User: What is the target, and where does this 64-residue minibinder sit on it?

Target: MRIISGKFRNTKLFIPPSKETRPLKDITKESIFNTLLHFKKLPFKFKNAKILDLYSGTGSFGLECLSRDASKVTFVENNKNALKILQKNIYKLNIEKKTSVIEYSVLNYLSNIDNFNYRVDLIFLDPPYKERNIFELIDSIIKANILKKNGIVVIHRNKKSKDNYPNNFKILDIRKYGASKIIYGNLAF

Starting binder: QEAAALFFSYASFFEPIDDTFEQFPKFPNRYRARARNKNTGDLLEVTFEFEDGEVFIPRIEKLD

In silico complex, binder last:
């Protein structure tokens, strides 16, 4: 697995020993980033963007954002083995000052930041395949008030999943790639 | 002291543990404390800082 584009292009990332986490496939990652760059309904710019990488694993998505000149990435992951590899990758790229590493559950993190004035431009949400309560996760994002007004949520799911979303979450696009689908959305006013 | 009180006023369910507060000599706006999540009982070590009127959390480490 490697950085695809930007200032760290072609850097090989440390990867898990293949049993605890599902890595984001390079083809799927490339497709997400191409959509974020070129899809007119997604007015997103990487430069100076603040990113929240939920269920980050070893950081493949968030680290790619930093390579493309995002200003800050917060990684939320509670698997200790994944976090060890994530920290090796952060150190390898010399980007410690641009990262936050949150060893906690996503729901507990989100429930404790609702009074903060820190907001992000993009949230990547990549829960385990078995996650059945996307509604609760999106609702927690909404209640945390962490997404900027024009911010975007990108959700990576099994393509067979059947999910419900809160009424004020608007789906902008859904793209399918092999066994996966990617949902792009924002918060309606 | 007052920085810790301010931070934990924002973090609704994190109860700070007395005598665990520390400052970073090389990062004067960065602090660390241990806290317990009142709802889950989780013991955490939280690194936080104040930057340009924003609260930022560089790190949370679960201790148990």
């Amino acid at each position: 697995m490697r950085i695809i584009s930007g200032k760290f292009r072609n850097t090989k990332l440390f990867i898990p020993p293949s049993k605890e986490t599902r890595p984001l496939k390079d083809i799927t990652k490339e497709s997400i980033f191409n959509t974020l760059l070129h899809f007119k309904k997604l007015p997103f710019k990487f430069k100076n963007a603040k990113i929240l990488d939920l269920y980050s694993g070893t950081g493949s998505f968030g680290l790619e954002c930093l390579s493309r000149d995002a200003s800050k990435v917060t990684f939320v992951e509670n698997n200790k083995n994944a976090l060890k590899i994530l920290q090796k990758n952060i150190y390898k790229l010399n980007i410690e000052k641009k990262t936050s590493v949150i060893e906690y559950s996503v729901l507990n993190y989100l429930s404790n930041i609702d009074n903060f004035n820190y907001r992000v431009d993009l949230i990547f949400l990549d829960p385990p395949y078995k996650e059945r309560n996307i509604f609760e996760l999106i609702d927690s994002i909404i209640k945390a008030n962490i997404l900027k007004k024009n911010g975007i949520v990108v959700i990576h799911r099994n393509k067979k999943s059947k999910d419900n979303y809160p009424n004020n979450f608007k789906i902008l696009d859904i793209r399918k790639y092999g066994a996966s689908k990617i949902i792009y959305g924002n918060l309606a006013f | 002291q007052e920085a810790a009180a301010l931070f934990f006023s924002y973090a609704s369910f994190f109860e700070p543990i007395d005598d665990t507060f520390e400052q970073f000599p090389k990062f004067p706006n960065r602090y660390r404390a241990r806290a317990r999540n009142k709802n889950t009982g989780d013991l955490l070590e939280v690194t936080f800082e104040f930057e340009d009127g924003e609260v930022f959390i560089p790190r949370i480490e679960k201790l148990d």

Reply: The target is RsmD, a 16S rRNA guanine methyltransferase from Candidatus Pelagibacteraceae. The site centres on its strand from Thr99 to Glu103, which pairs with the binder's fourth strand, and on its nearby loop residues Tyr104 and Phe116. All structures and outcomes here are computed, and none has been confirmed by experiment. Each mutant is compared with the template, the best design so far.

User: Would the mutant with phenylalanine in place of both Leu44 and Pro58 bind less well than the starting binder?

Reply: No, it is predicted to bind about as well, so the template stays. Phe44 rests on target Tyr104, as leucine does. Phe58 keeps the backbone hydrogen bond to target Val101 and adds packing against Glu96 and Lys97. However, the binder shifts and its Tyr10 leaves target Asn115 and Phe116, so gains and losses may cancel.

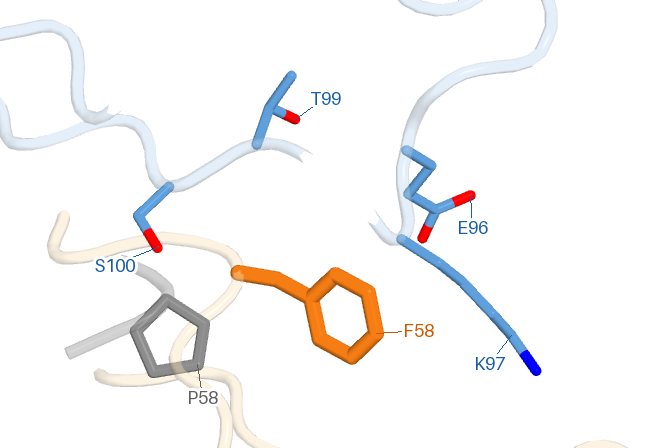
Phenylalanine (orange) in place of Pro58 (gray), with target Glu96, Lys97, Thr99 and Ser100 (blue). Here and below, any dashes link polar atoms that lie close in one sampled model; the text counts only contacts that most of the models share.

User: How does the mutant with arginine in place of Tyr10, aspartate in place of Asn37 and leucine in place of Ile60 compare?

Reply: It is predicted to bind more tightly and becomes the template. Leu60 keeps the backbone bonds to target Val101 and Glu103, and its side chain reaches Tyr104 as well as Ile102. Asp37 retains a hydrogen bond to that tyrosine and also packs against it, while Arg10 preserves the contacts with target Asn115 and Phe116. A snugger fit around Tyr104 may explain the gain, though no single replacement can be credited.

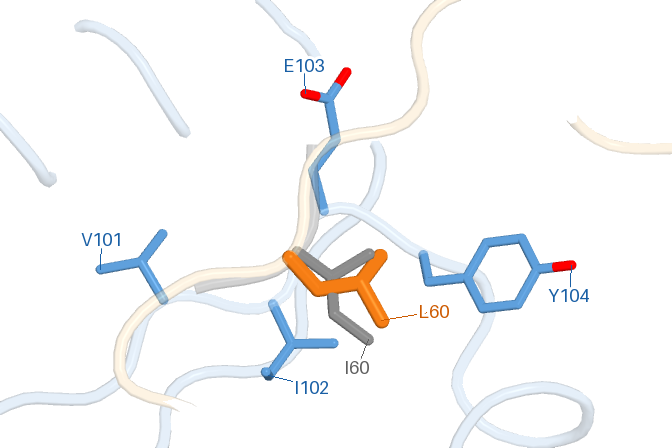
Leucine in place of Ile60, with target Val101 through Tyr104.

User: Do tyrosine in place of Phe7 and arginine in place of Glu54 strengthen binding?

Reply: No, predicted binding gets far weaker. Position 7 loses target Phe116, and position 54 loses Asn117 and its salt bridge to target Lys50. A hydroxyl added to a hydrophobic contact could be responsible, as could the reversed charge.

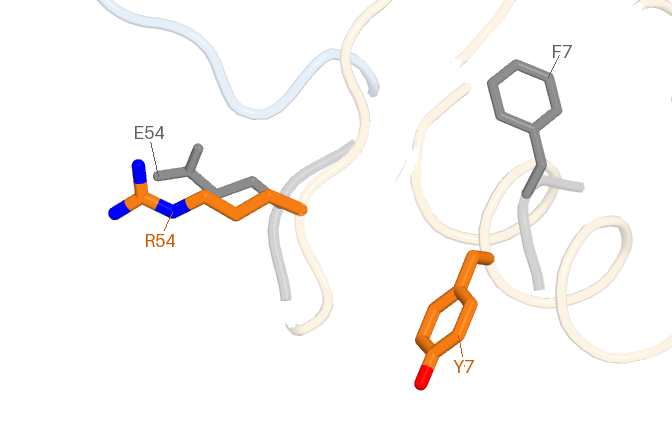
Tyrosine in place of Phe7 and arginine in place of Glu54, with the old binder laid onto the new pose.

User: Is leucine in place of Phe13, with proline in place of Phe56, an upgrade or a downgrade?

Reply: A large predicted downgrade. In the template, Phe13 lies against target Ser111 and Asn112, and Phe56 against target Lys72, Ser100 and Tyr118. The mutant cannot be placed reliably, so its contacts are unknown. Proline lacks a backbone amide hydrogen and may disrupt the fourth strand.

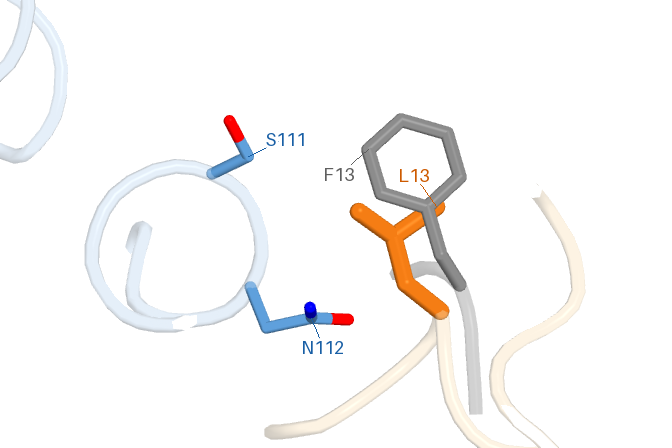
Leucine in place of Phe13, with target Ser111 and Asn112.

User: Do glutamate in place of Asp37 and leucine in place of Phe56 weaken binding?

Reply: Yes, greatly, according to the prediction, which finds no dependable bound arrangement. Glutamate may be too long for the hydrogen bond to target Tyr104, or leucine may fit poorly beside target Tyr118. The two effects cannot be separated.

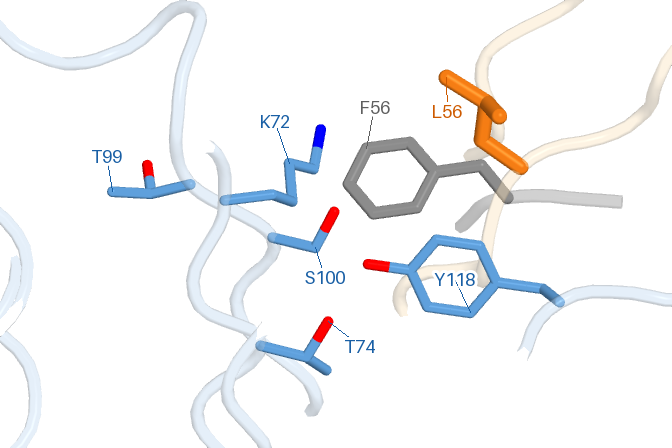
Leucine in place of Phe56, with target Lys72, Ser100 and Tyr118.

User: Would the mutant with tyrosine in place of Ala11 and methionine in place of Val55 bind less well?

Reply: Yes, it is expected to bind far less well. Both original residues touch target Phe116, and Val55 also bonds to its backbone. Tyr11 instead meets target Ile113 and the Asp114 backbone, while Met55 makes no lasting contact. The space around Phe116 may be too tight for larger side chains.

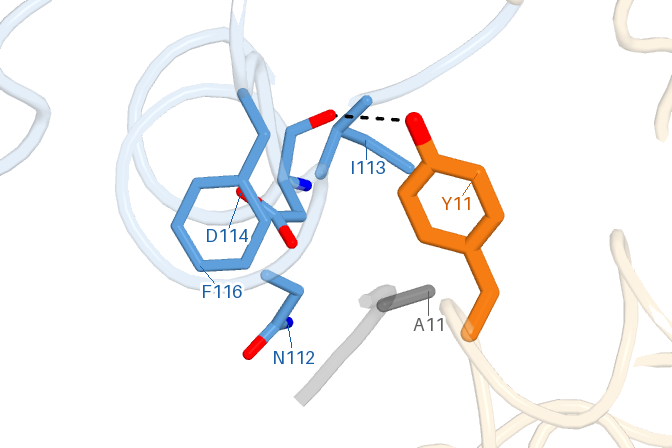
Tyrosine in place of Ala11, with target Asn112, Ile113, Asp114 and Phe116.

User: Describe binding with methionine in place of Phe13 and glutamate in place of Phe14.

Reply: It is predicted to be much weaker than the template's. Met13 only grazes target Asn112, without the former hydrogen bond, and Glu14 gives up the ring's packing against target Tyr104 and Asn112. A carboxylate probably suits that surface poorly, though either replacement could contribute.

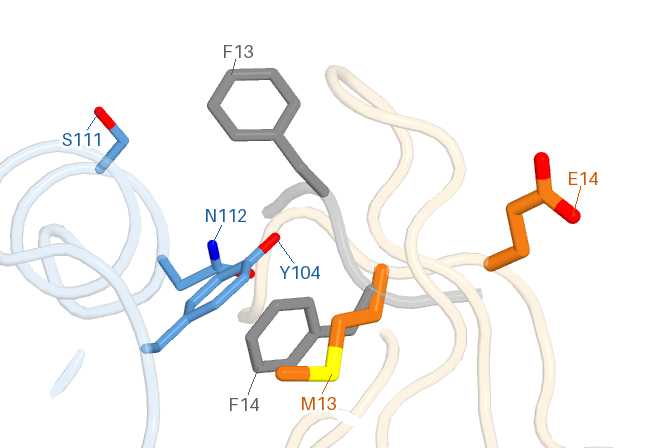
Methionine in place of Phe13 and glutamate in place of Phe14, with target Tyr104, Ser111 and Asn112.

User: Does tyrosine in place of both Glu54 and Lys62 strengthen binding?

Reply: No, modelled binding gets far weaker, and the binder's position becomes uncertain. In the template, Glu54 pairs with target Lys50 and Lys62 lies against target Glu103. Neutral rings remove both charge matches, which may explain the loss.

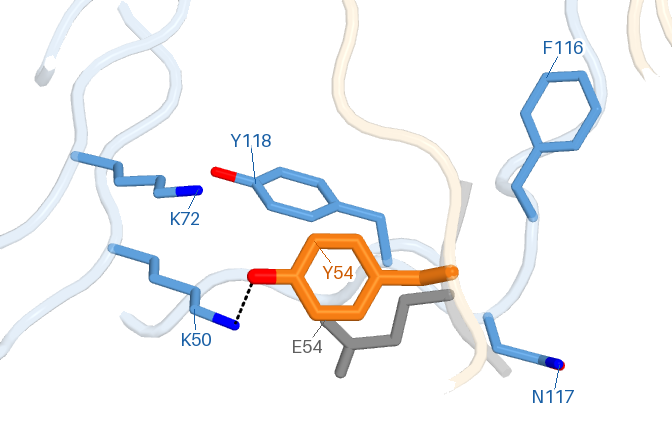
Tyrosine in place of Glu54, with target Lys50, Phe116, Asn117 and Tyr118.

User: Is histidine in place of Phe14 an upgrade or a downgrade?

Reply: A large downgrade in predicted binding. His14 fails to hold phenylalanine's contacts with target Tyr104 and Asn112, and new contacts from binder Asp37 and Lys62 do not compensate. This lone replacement suggests that a smaller, polar ring cannot do the job of a hydrophobic one here.

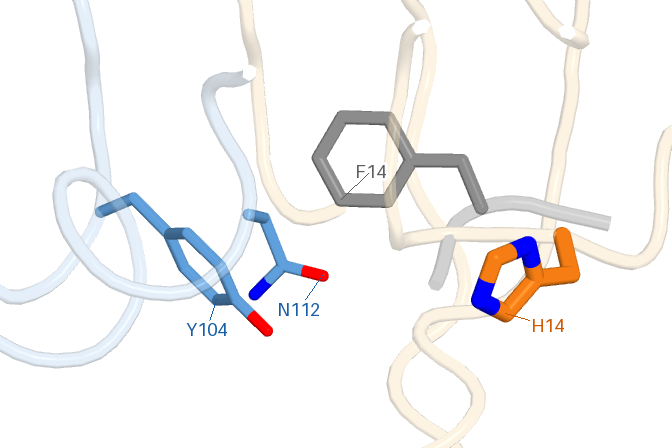
Histidine in place of Phe14, with target Tyr104 and Asn112.

User: Does threonine in place of Leu6 weaken binding?

Reply: Yes, it is predicted to. Neither residue touches the target consistently, so the cause looks indirect. Threonine is less suited to helices and may disturb the binder's first one. Just beyond it, Phe13 loses target Ser111 and Phe14 loses target Tyr104.

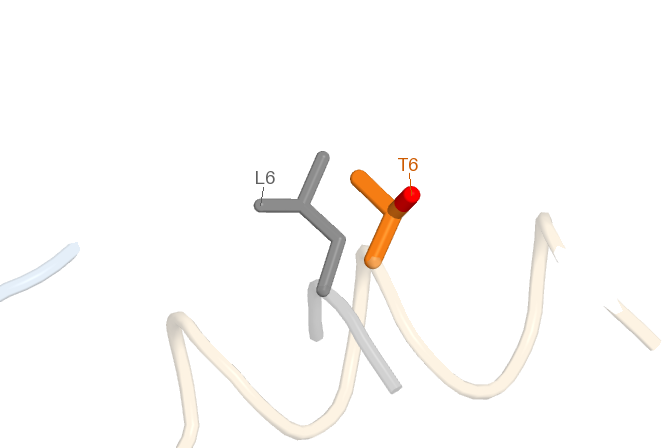
Threonine in place of Leu6 in the binder.

User: Would the mutant with aspartate in place of Glu54, tyrosine in place of Phe56 and isoleucine in place of Leu60 bind less well?

Reply: Yes, far less well in the prediction. Asp54 lacks the salt bridge to target Lys50, Tyr56 keeps target Tyr118 but loses Lys72 and Ser100, and Ile60 no longer reaches target Tyr104. Contact thins along the fourth strand, with no single replacement clearly to blame.

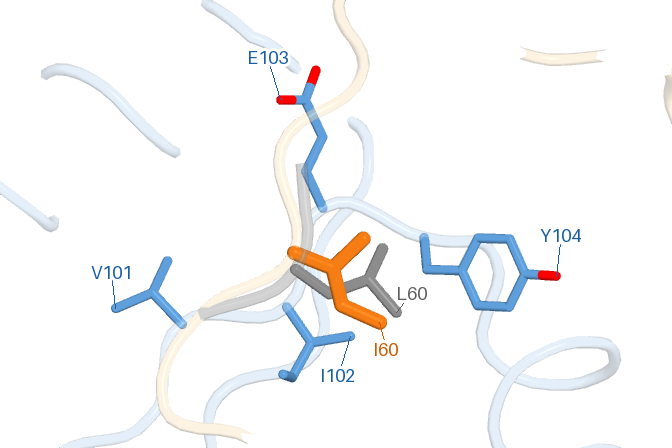
Isoleucine in place of Leu60, with target Val101 through Tyr104.

User: How does the mutant with lysine in place of Pro58 compare with the template?

Reply: It is predicted to bind more tightly and is carried forward. Lys58 keeps the backbone bond to target Val101, adding a salt bridge to Glu96 and hydrogen bonds to the Glu96 and Thr99 backbones. Its long, positive side chain suits this cluster of oxygens, apparently outweighing contacts lost by binder Phe13 and Phe14.

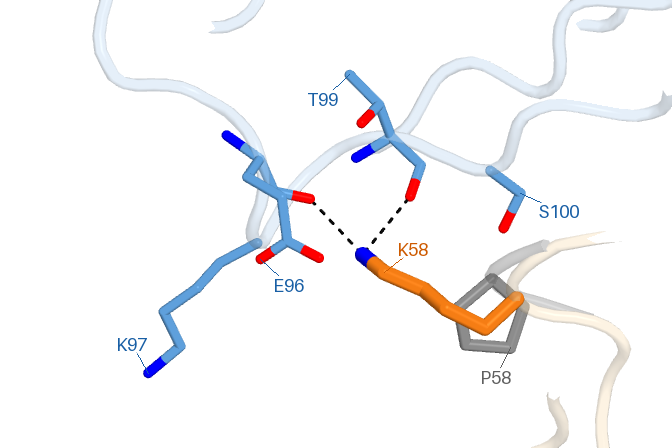
Lysine in place of Pro58, with target Glu96, Lys97, Thr99 and Ser100.

User: Does methionine in place of Lys58 strengthen binding?

Reply: No, computed binding gets weaker. The backbone bond to target Val101 survives, but the links to Glu96 and Thr99 vanish. Methionine is also long and flexible, which points to lysine's charged amino group as the useful part.

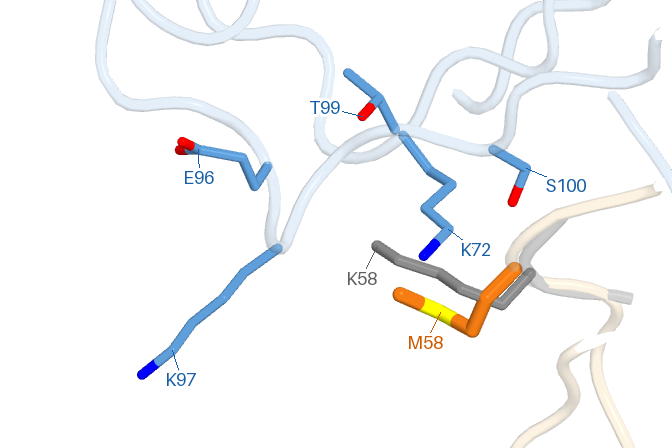
Methionine in place of Lys58, with target Lys72, Glu96 and Thr99.

User: Is lysine in place of Ser9, with aspartate in place of Glu54, an upgrade or a downgrade?

Reply: A predicted upgrade, and both replacements join the template. Position 9 only brushes target Asn115, before and after. Asp54 hydrogen-bonds to target Asn117, where glutamate merely packs. Glu54 has no salt bridge to target Lys50 by this stage, so shortening it may cost less than in the earlier mutant with Asp54. Lys9 may also contribute.

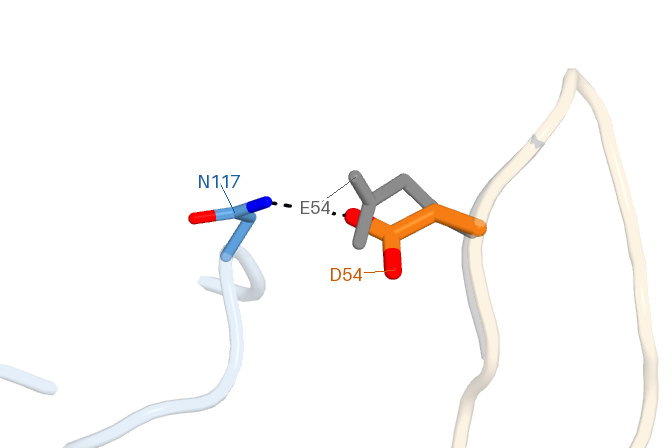
Aspartate in place of Glu54, with target Asn117.

User: Do glycine in place of Phe13, arginine in place of Asn39 and isoleucine in place of Phe56 weaken binding?

Reply: No, predicted binding looks about the same, and the template stays. Phe13 has little contact left to lose. Ile56 loosens the packing against target Tyr118, while Arg39 forms hydrogen bonds to target Asn108 and Ser111 that asparagine lacks, perhaps balancing the loss.

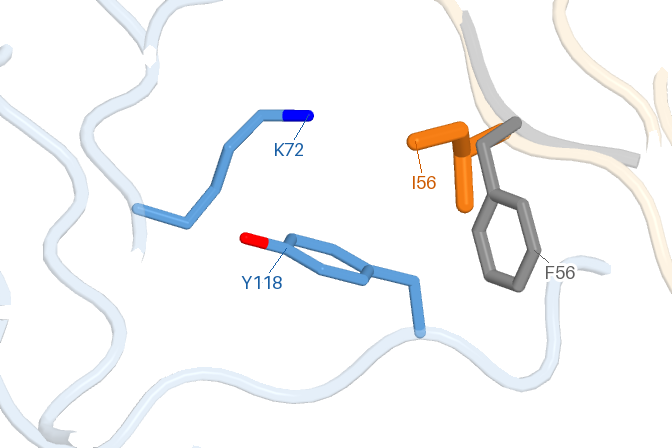
Isoleucine in place of Phe56, with target Lys72 and Tyr118.

User: Which design is best overall?

Reply: The one carrying Lys9, Arg10, Asp37, Asp54, Lys58 and Leu60. It is predicted to bind far better than the start, with a confidently modelled interface.

Its sequence: QEAAALFFKRASFFEPIDDTFEQFPKFPNRYRARARDKNTGDLLEVTFEFEDGDVFIKRLEKLD

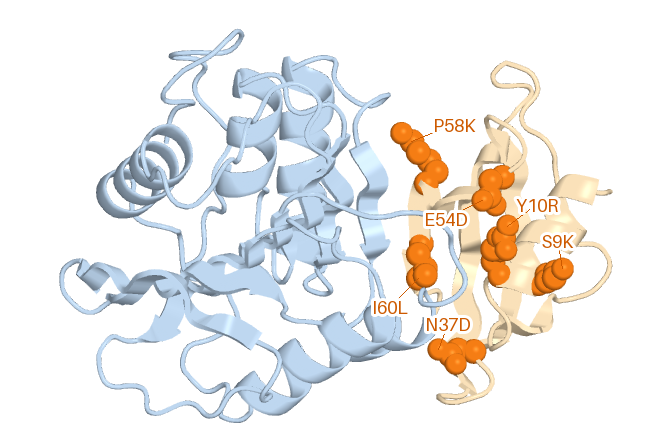
The final complex, with the target pale blue, the binder pale orange and side chains that differ from the start as orange spheres.

User: What does this target want from a binder?

Reply: The predictions favor a strand whose positions 57, 58 and 60 make backbone hydrogen bonds to target Ser100, Val101 and Glu103. Along it, they favor lysine at 58 for target Glu96 and, less certainly, leucine at 60 for target Ile102 and Tyr104 and aspartate at 54 for target Asn117.

The best design surrounds target Phe116 with Phe7, Arg10, Ala11 and Ile57, and offers target Tyr104 hydrogen bonds from Asp37, Thr40 and Asp42. Phenylalanine is preferred to polar residues at binder position 14, and leucine to threonine at 6. Bulkier residues at 7, 11 and 55, arginine or tyrosine at 54, and proline at 56 look best avoided, although each appears only alongside another replacement.